Scientist: How does an antibody grip a surface where lysine and arginine, which are costly to strip of water, sit among greasy isoleucines and a tyrosine? That is the problem on this putative transcriptional regulator from Thermoanaerobacteraceae.

The target, possibly one domain of the protein, is: MKNTKRINLIRIRKNNGLKVKDIANLLGISMSHYYKIEEGIRNPNLETSIKLSKILGSTIEELFSIDKLDDSSQKAV

The starting antibody Fv is: VH: EVQLQESGAELMKPGASVKISCKATGYNFKYDDIEWIKQRPGHSLEWIGEIDPASGQKYYNEKVKGKVTFTADASSNTAYMQLSSLTSEDSAVYYCARDELLEFYWGQGTTLTVSS VL: DIELTQSPATLSVTPGDSVSLSCRASQSVSNYLHWYQQKSHESPRLLIKYASTLESGIPSRFSGSGSGTDFTLSINSVETEDFGVYFCQQTKSQHLTFGGGTKLDIK

The two are predicted to dock like this:
Amino acid sequence: MKNTKRINLIRIRKNNGLKVKDIANLLGISMSHYYKIEEGIRNPNLETSIKLSKILGSTIEELFSIDKLDDSSQKAV
Amino acid sequence: EVQLQESGAELMKPGASVKISCKATGYNFKYDDIEWIKQRPGHSLEWIGEIDPASGQKYYNEKVKGKVTFTADASSNTAYMQLSSLTSEDSAVYYCARDELLEFYWGQGTTLTVSS
Amino acid sequence: DIELTQSPATLSVTPGDSVSLSCRASQSVSNYLHWYQQKSHESPRLLIKYASTLESGIPSRFSGSGSGTDFTLSINSVETEDFGVYFCQQTKSQHLTFGGGTKLDIK
Repeated sequence: MKNTKRINLIRIRKNNGLKVKDIANLLGISMSHYYKIEEGIRNPNLETSIKLSKILGSTIEELFSIDKLDDSSQKAV
Repeated sequence: EVQLQESGAELMKPGASVKISCKATGYNFKYDDIEWIKQRPGHSLEWIGEIDPASGQKYYNEKVKGKVTFTADASSNTAYMQLSSLTSEDSAVYYCARDELLEFYWGQGTTLTVSS
Repeated sequence: DIELTQSPATLSVTPGDSVSLSCRASQSVSNYLHWYQQKSHESPRLLIKYASTLESGIPSRFSGSGSGTDFTLSINSVETEDFGVYFCQQTKSQHLTFGGGTKLDIK
């Protein structure tokens, strides 16, 4: 089963030396809202996605990619 | 010491509207989402939705779309839930809860009775 | 929606008995499963977070186990203050859901 947790986002945030509190403040959202984004429970809107890309110095694809590796176990049809 | 204080019990007529308040103390109101939960006697607890008090963003259970409106006032540390077009199916205890990283800390509940 | 099924619906015991309460999810919730106690006319109280972590201030006779779809709340040597209703809750999805509850009654 695929993990809905956004491992790339978490890793990149930590590499930038940012705590959840810091990045939530920069985004103008609650800490619990940001935490839900990292855990894959909530998707960021476009504005938040763009701010994240700028804050973290990474592309939206790098932050939110779910198609990586040769997993290829996607549903047929 | 963290406390959510909800407004008092309400007795309402069908078709009316009501606004339930949830005042937060003991933490920074903008840090945690406020969840709203309905409990009817003999029924399971039902998630109504949530509001991010920092951004004002709201998320509703699809079953209550058009019935419920959330607001939050950071200057008074208070979240609000408005219910419109009340019916007897809206009679329940309504809880607000502080969502601290998926750990809920609940207010005391507001009993709403809708009687014809 | 992720459905949570609790069993039994009611459990009658004598103080001093040890009990286990079941919560089963319709799909995996990983460890995003929490247990609450609700006494008559009170709001729910958090007991166990993330399947097995005891909340601060909760007696050690309470414990939680499981992951994925099958979860258990255990109470060693039930006390009179433990009677009430116990709910499981999943926070894996945006649409939060609760189990129907298990009522723990005095025999």

Colleague: Every structure and outcome here is a prediction, and none is a measurement. HC and LC mark the antibody's heavy and light chains, each numbered sequentially; residues without that prefix belong to the target.

At the start, HC Asp33, HC Glu35, HC Glu50 and HC Asp99 form salt bridges with Lys36, while HC Asp33 and HC Glu50 also pair with Arg42. HC Leu102 lies against Tyr35, Lys36 and Ile41.

Scientist: Does the first trial, HC p.Asp52Gln with HC p.Ala54Arg, improve or worsen binding?

Colleague: It worsens predicted binding greatly. In CDR-H2, HC Asp52 hydrogen-bonds to His33 and the Ser30 backbone, and both original residues nestle against Ile29 and Ser30. The variant has no reliable placement, so I can only infer that longer side chains fit poorly here.

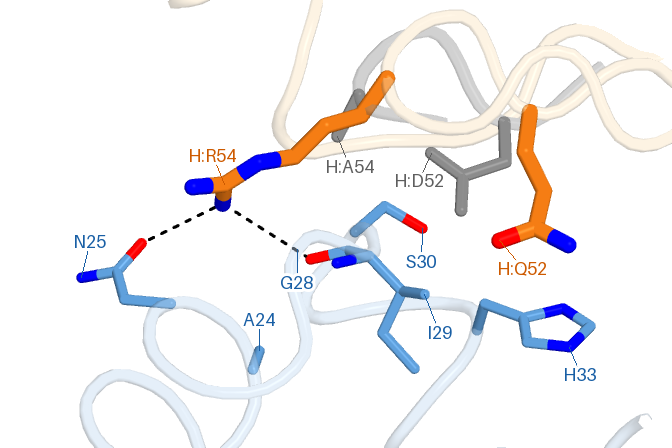
HC p.Asp52Gln and HC p.Ala54Arg near Ile29, Ser30 and His33, with old side chains gray, new ones orange and target residues blue. Dashes in these pictures mark polar contacts in a single prediction; the text counts only contacts that most of the models share.

Scientist: Is HC p.Ser55Lys with HC p.Tyr59Phe worth synthesizing for tighter binding?

Colleague: No, it is expected to bind far worse. HC Ser55 originally rests on Ile29, and HC Tyr59 on Arg42. Lysine brings length and positive charge, while phenylalanine removes a hydroxyl, but without a trustworthy bound structure neither can be singled out.

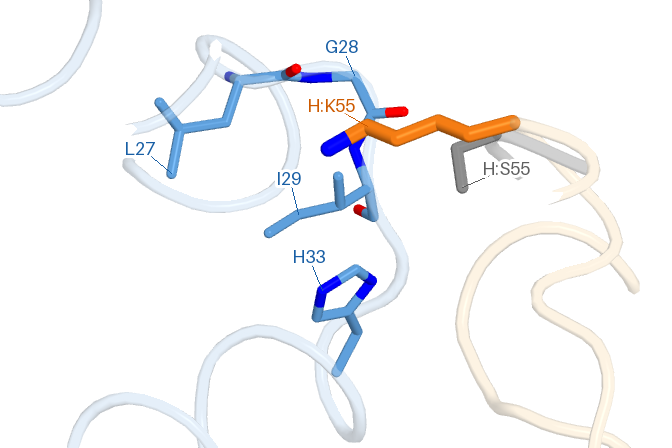
HC p.Ser55Lys, overlaid on the earlier design's pose, near Gly28, Ile29 and His33.

Scientist: I only have budget for improvements. Does HC p.Leu101Glu with LC p.Thr91Val qualify?

Colleague: It qualifies; computed binding goes up, and this becomes the running best. HC Glu101 in CDR-H3 leans on Tyr35 as leucine does, and LC Val91 grazes Ile41 as threonine does. Nearby, HC Asp33 trades its hydrogen bonds to Ser32 for packing, and the HC Asp99 backbone gains one to Ser32. These contacts don't clearly explain the gain.

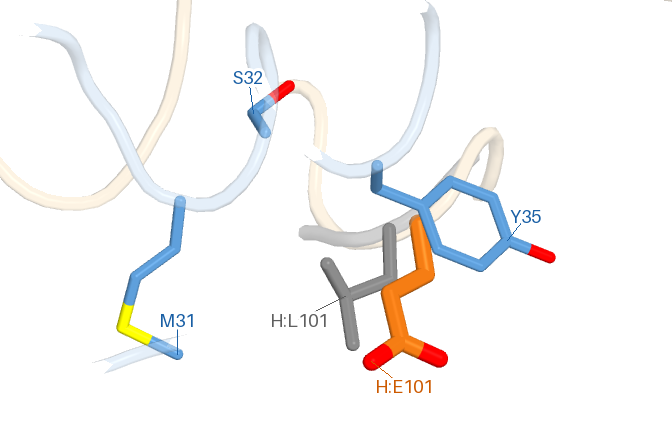
HC p.Leu101Glu beside Met31, Ser32 and Tyr35.

Scientist: Does adding HC p.Tyr31Asp and HC p.Asp32Lys make a stronger binder than the running best?

Colleague: Yes, stronger in the prediction, and both CDR-H1 mutations carry forward. HC Asp31 turns tyrosine's hydrogen bond to Lys21 into a salt bridge, keeping the backbone bonds to Met31 and Ser32. HC Lys32 stays at the fringe, and the HC Asp33 backbone regains its bond to Ser32. Charge pairing may help, though the two mutations' effects aren't separated.

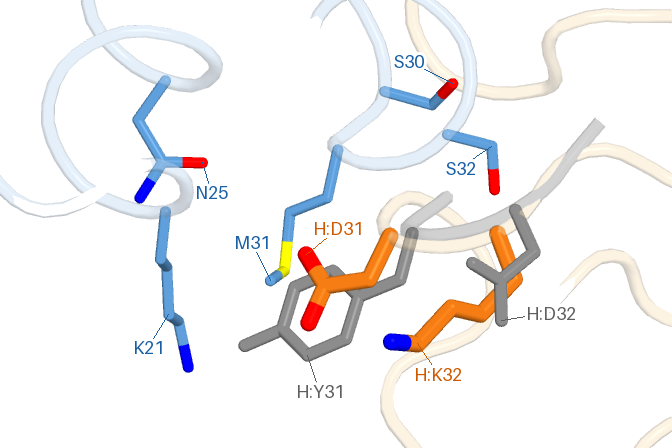
HC p.Tyr31Asp and HC p.Asp32Lys near Lys21, Met31 and Ser32.

Scientist: Do HC p.Ser55Phe and LC p.Ser28Gly help or hurt?

Colleague: They hurt modelled binding badly. HC Phe55 gives up serine's contact with Ile29 and only brushes Gly28. LC position 28 hardly reaches Met1 either way, so I suspect the ring is too bulky to sit where serine does.

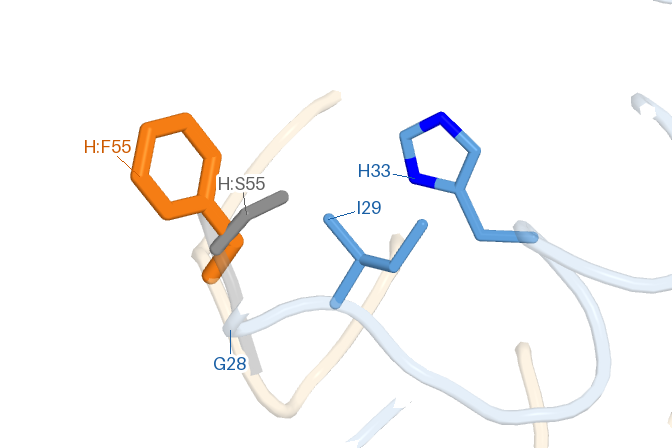
HC p.Ser55Phe beside Gly28, Ile29 and His33.

Scientist: Would HC p.Glu50Gln with HC p.Ser55Arg be worth making?

Colleague: No, it is predicted to bind far worse. HC Gln50 reduces the salt bridges with Lys36 and Arg42 to hydrogen bonds. HC Arg55 keeps the Ile29 contact and bonds to Thr48 and the Leu27 backbone, but brings its positive charge near Lys51. The Lys21 salt bridge also goes, as does a hydrogen bond from LC Tyr50 to Tyr35. The new bonds apparently cannot repay poorer charge matching.

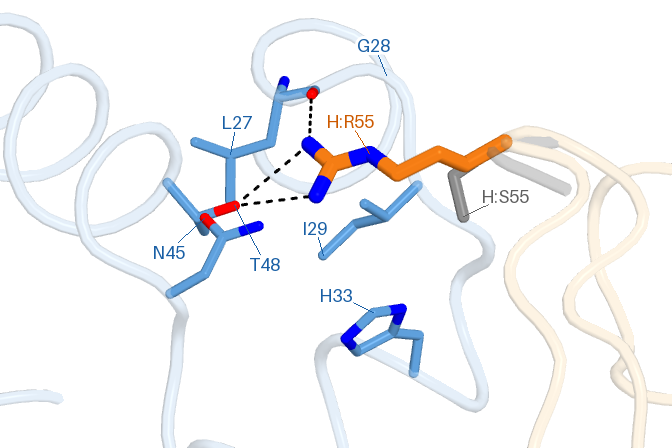
HC p.Ser55Arg among Leu27, Ile29 and Thr48.

Scientist: Does HC p.Leu102Ala with LC p.Tyr50His earn a place in my budget?

Colleague: It doesn't; predicted binding goes down. Where HC Leu102 spans Tyr35, Lys36 and Ile41, alanine merely skims Tyr35. In CDR-L2, LC His50 fails to keep tyrosine's hydrogen bond to Tyr35. Both replacements may simply be too short.

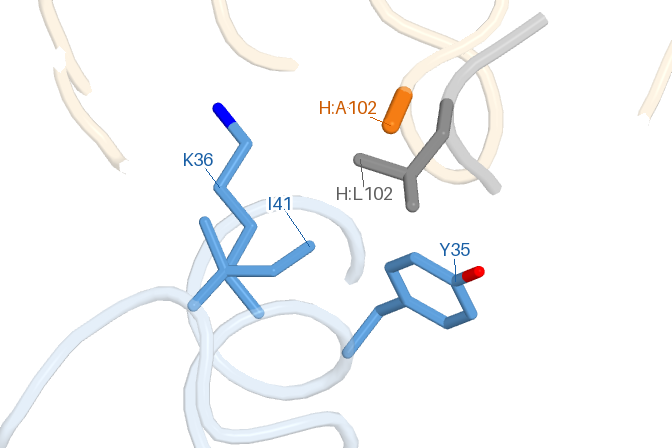
HC p.Leu102Ala facing Tyr35, Lys36 and Ile41.

Scientist: Is the variant with HC p.Tyr59Asn and LC p.Ser28Asn stronger than the running best?

Colleague: No, it is computed to be about equivalent, so it isn't kept. HC Asn59 loses most of the ring's contact with Arg42, and LC Asn28 remains marginal to Met1. LC Gln94 loses its hydrogen bond to Arg42, while LC Tyr32 gains packing against Ile41. Either those Arg42 contacts matter little or the new packing compensates.

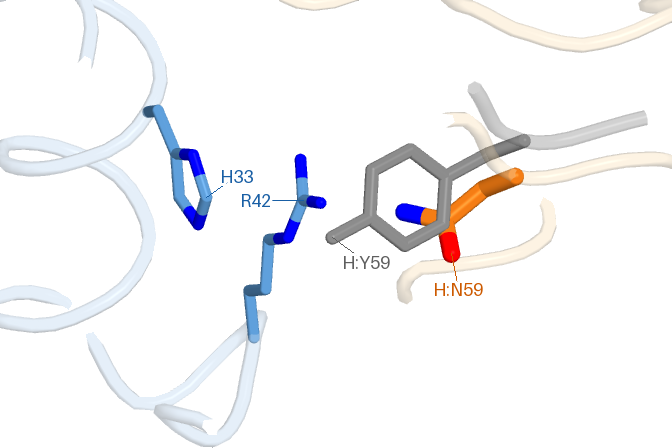
HC p.Tyr59Asn near His33 and Arg42.

Scientist: Does HC p.Leu102Asp with LC p.Tyr50Phe improve or worsen things?

Colleague: It worsens predicted binding severely, leaving no dependable bound arrangement. Aspartate would put a charge where leucine covers Tyr35 and Ile41, probably a costly burial even with Lys36 nearby. Phenylalanine also lacks the hydroxyl for bonding to Tyr35.

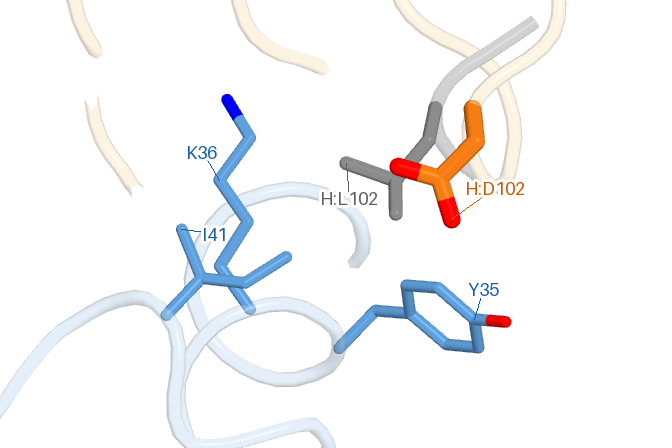
HC p.Leu102Asp, overlaid on the earlier design's pose, near Tyr35, Lys36 and Ile41.

Scientist: For tighter binding, should I synthesize HC p.Asp31Leu with HC p.Asp99Ser?

Colleague: No, it is expected to bind worse. HC Leu31 keeps the backbone bonds and Met31 packing but cannot pair with Lys21. HC Ser99 keeps its backbone bond to Ser32 but loses its packing there and the Lys36 salt bridge. A new bond from the HC Glu100 backbone to Ser32 seems insufficient compensation.

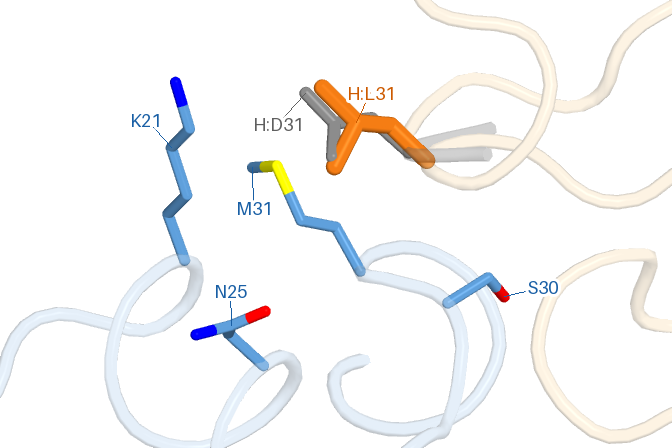
HC p.Asp31Leu beside Lys21, Ser30 and Met31.

Scientist: Does HC p.Asp31Ser, again with HC p.Asp99Ser, qualify for the budget?

Colleague: It doesn't; modelled binding falls. The same salt bridges vanish, HC Ser31 retains only its backbone bond with Met31, and HC Ser55 slips off Ile29. Greasy and polar replacements both suffer, which suggests the lost charges matter, although the shared HC p.Asp99Ser could explain both trials.

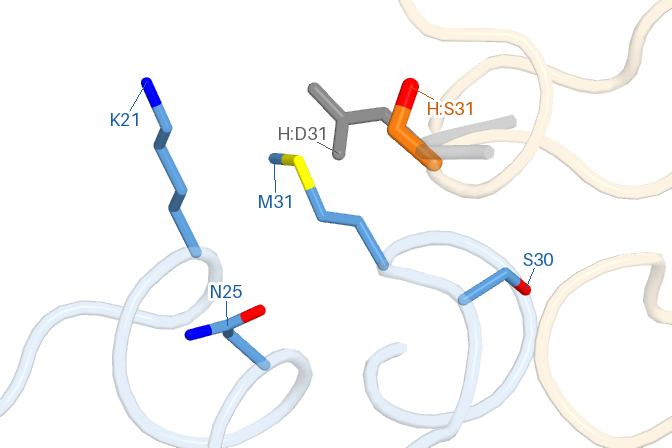
HC p.Asp31Ser beside Lys21, Ser30 and Met31.

Scientist: Does HC p.Asp52Val with LC p.Ser93Asp bind more strongly than the running best?

Colleague: No, far more weakly by prediction, and its placement is uncertain. Valine cannot supply aspartate's hydrogen bonds to Ser30 and His33, whereas LC Ser93 has only glancing contact with Met1 and Ile41 to lose. Together with the first trial, this points to HC Asp52, without isolating it.

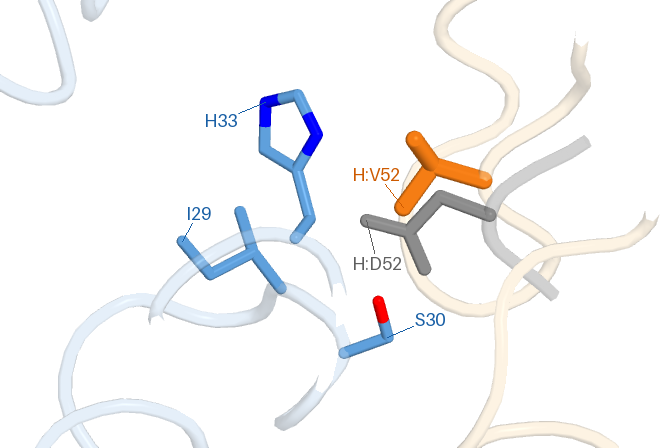
HC p.Asp52Val near Ile29, Ser30 and His33.

Scientist: Do HC p.Lys30Thr and HC p.Lys58Thr raise or lower binding?

Colleague: Neither; the prediction looks neutral, and the running best stands. Before and after, HC position 30 scarcely meets Ser30 and HC position 58 makes no lasting contact, which probably explains the indifference.

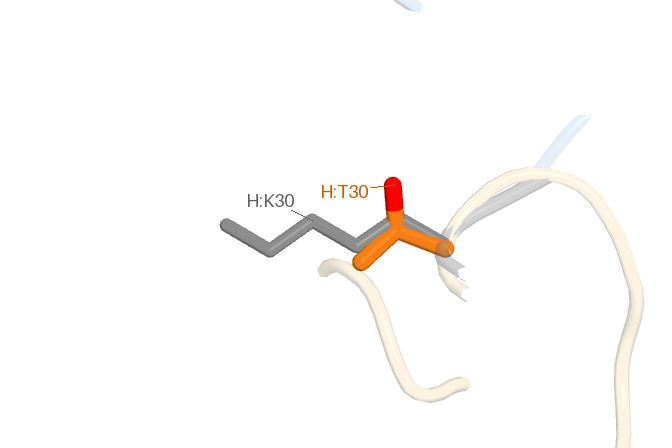
HC p.Lys30Thr, with no target residue close enough to draw.

Scientist: Is the combination of HC p.Glu101Ile, HC p.Leu102Ile and LC p.Ser28Ala worth making?

Colleague: No, computed binding is far worse. HC Ile101 still rests on Tyr35, but HC Ile102 leaves Tyr35 and Lys36 for Glu39, keeping Ile41. LC Ala28 drifts clear of Met1, and LC Tyr50 loses its Tyr35 bond, though LC Lys92 gains hydrogen bonds with Asn3. Isoleucine branches closer to the backbone than leucine, so shape may matter as well as greasiness.

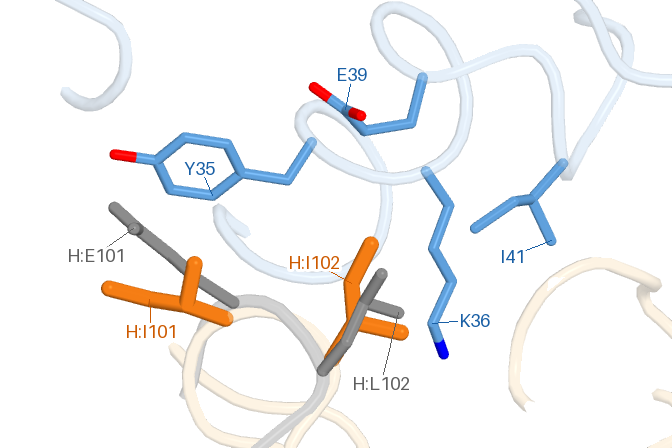
HC p.Glu101Ile and HC p.Leu102Ile near Tyr35, Lys36, Glu39 and Ile41.

Scientist: Would HC p.Lys32Leu, LC p.Gln94Asp and LC p.Leu96Phe together justify the expense?

Colleague: They would; predicted binding rises, making this the running best. In CDR-L3, LC Phe96 reaches Ile41, where leucine has no stable contact, and LC Asp94 bonds to Arg42 through its backbone, replacing glutamine's hydrogen bond. HC Leu32 remains peripheral. HC Asp33 and HC Gln57 now press against His33, and HC Glu50 against Lys36. Two salt bridges go, HC Asp31 with Lys21 and HC Asp33 with Arg42. Added packing plausibly outweighs them, but no single mutation can claim the credit.

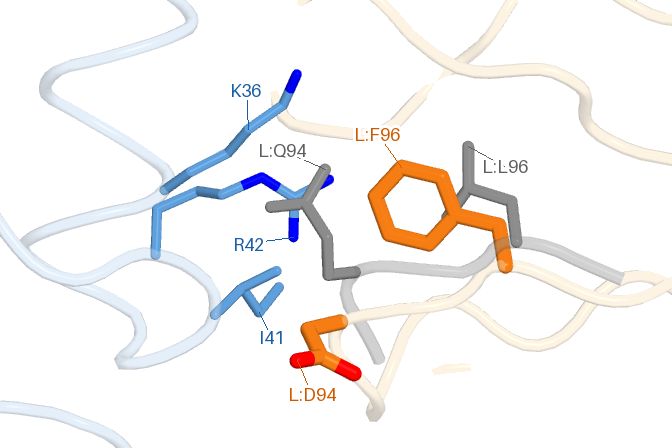
LC p.Gln94Asp and LC p.Leu96Phe near Lys36, Ile41 and Arg42.

Scientist: Which design is best overall?

Colleague: That one, predicted to bind far better than the start, with a confidently modelled interface. Relative to the start, it carries HC p.Tyr31Asp, HC p.Asp32Leu, HC p.Leu101Glu, LC p.Thr91Val, LC p.Gln94Asp and LC p.Leu96Phe.

Its sequence is: VH: EVQLQESGAELMKPGASVKISCKATGYNFKDLDIEWIKQRPGHSLEWIGEIDPASGQKYYNEKVKGKVTFTADASSNTAYMQLSSLTSEDSAVYYCARDEELEFYWGQGTTLTVSS VL: DIELTQSPATLSVTPGDSVSLSCRASQSVSNYLHWYQQKSHESPRLLIKYASTLESGIPSRFSGSGSGTDFTLSINSVETEDFGVYFCQQVKSDHFTFGGGTKLDIK

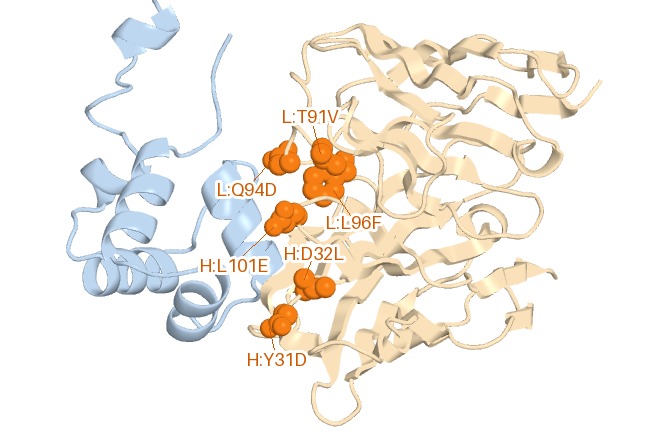
The final complex, with the target pale blue, the binder pale orange and side chains that differ from the start as orange spheres.

Scientist: So what does this target want from a binder?

Colleague: The mutations come in groups, so preferences at single positions are inferences. The predictions favor acids around Lys36, namely HC Asp33, HC Glu35, HC Asp99 and HC Glu50, which also holds Arg42. They favor HC Asp52 for bonding to Ser30 and His33, with small residues at HC 54 and 55 against Ile29. HC position 31 supplies backbone bonds to Met31 and Ser32, while its Lys21 salt bridge appears dispensable.

Around Tyr35 and Ile41, they favor leucine at HC 102, the hydrogen bond from LC Tyr50 and possibly an aromatic ring at LC 96. They argue against neutralizing the acids around Lys36, replacing HC Asp52, putting bulky or positive side chains beside Ile29, and making HC 102 shorter, charged or differently branched.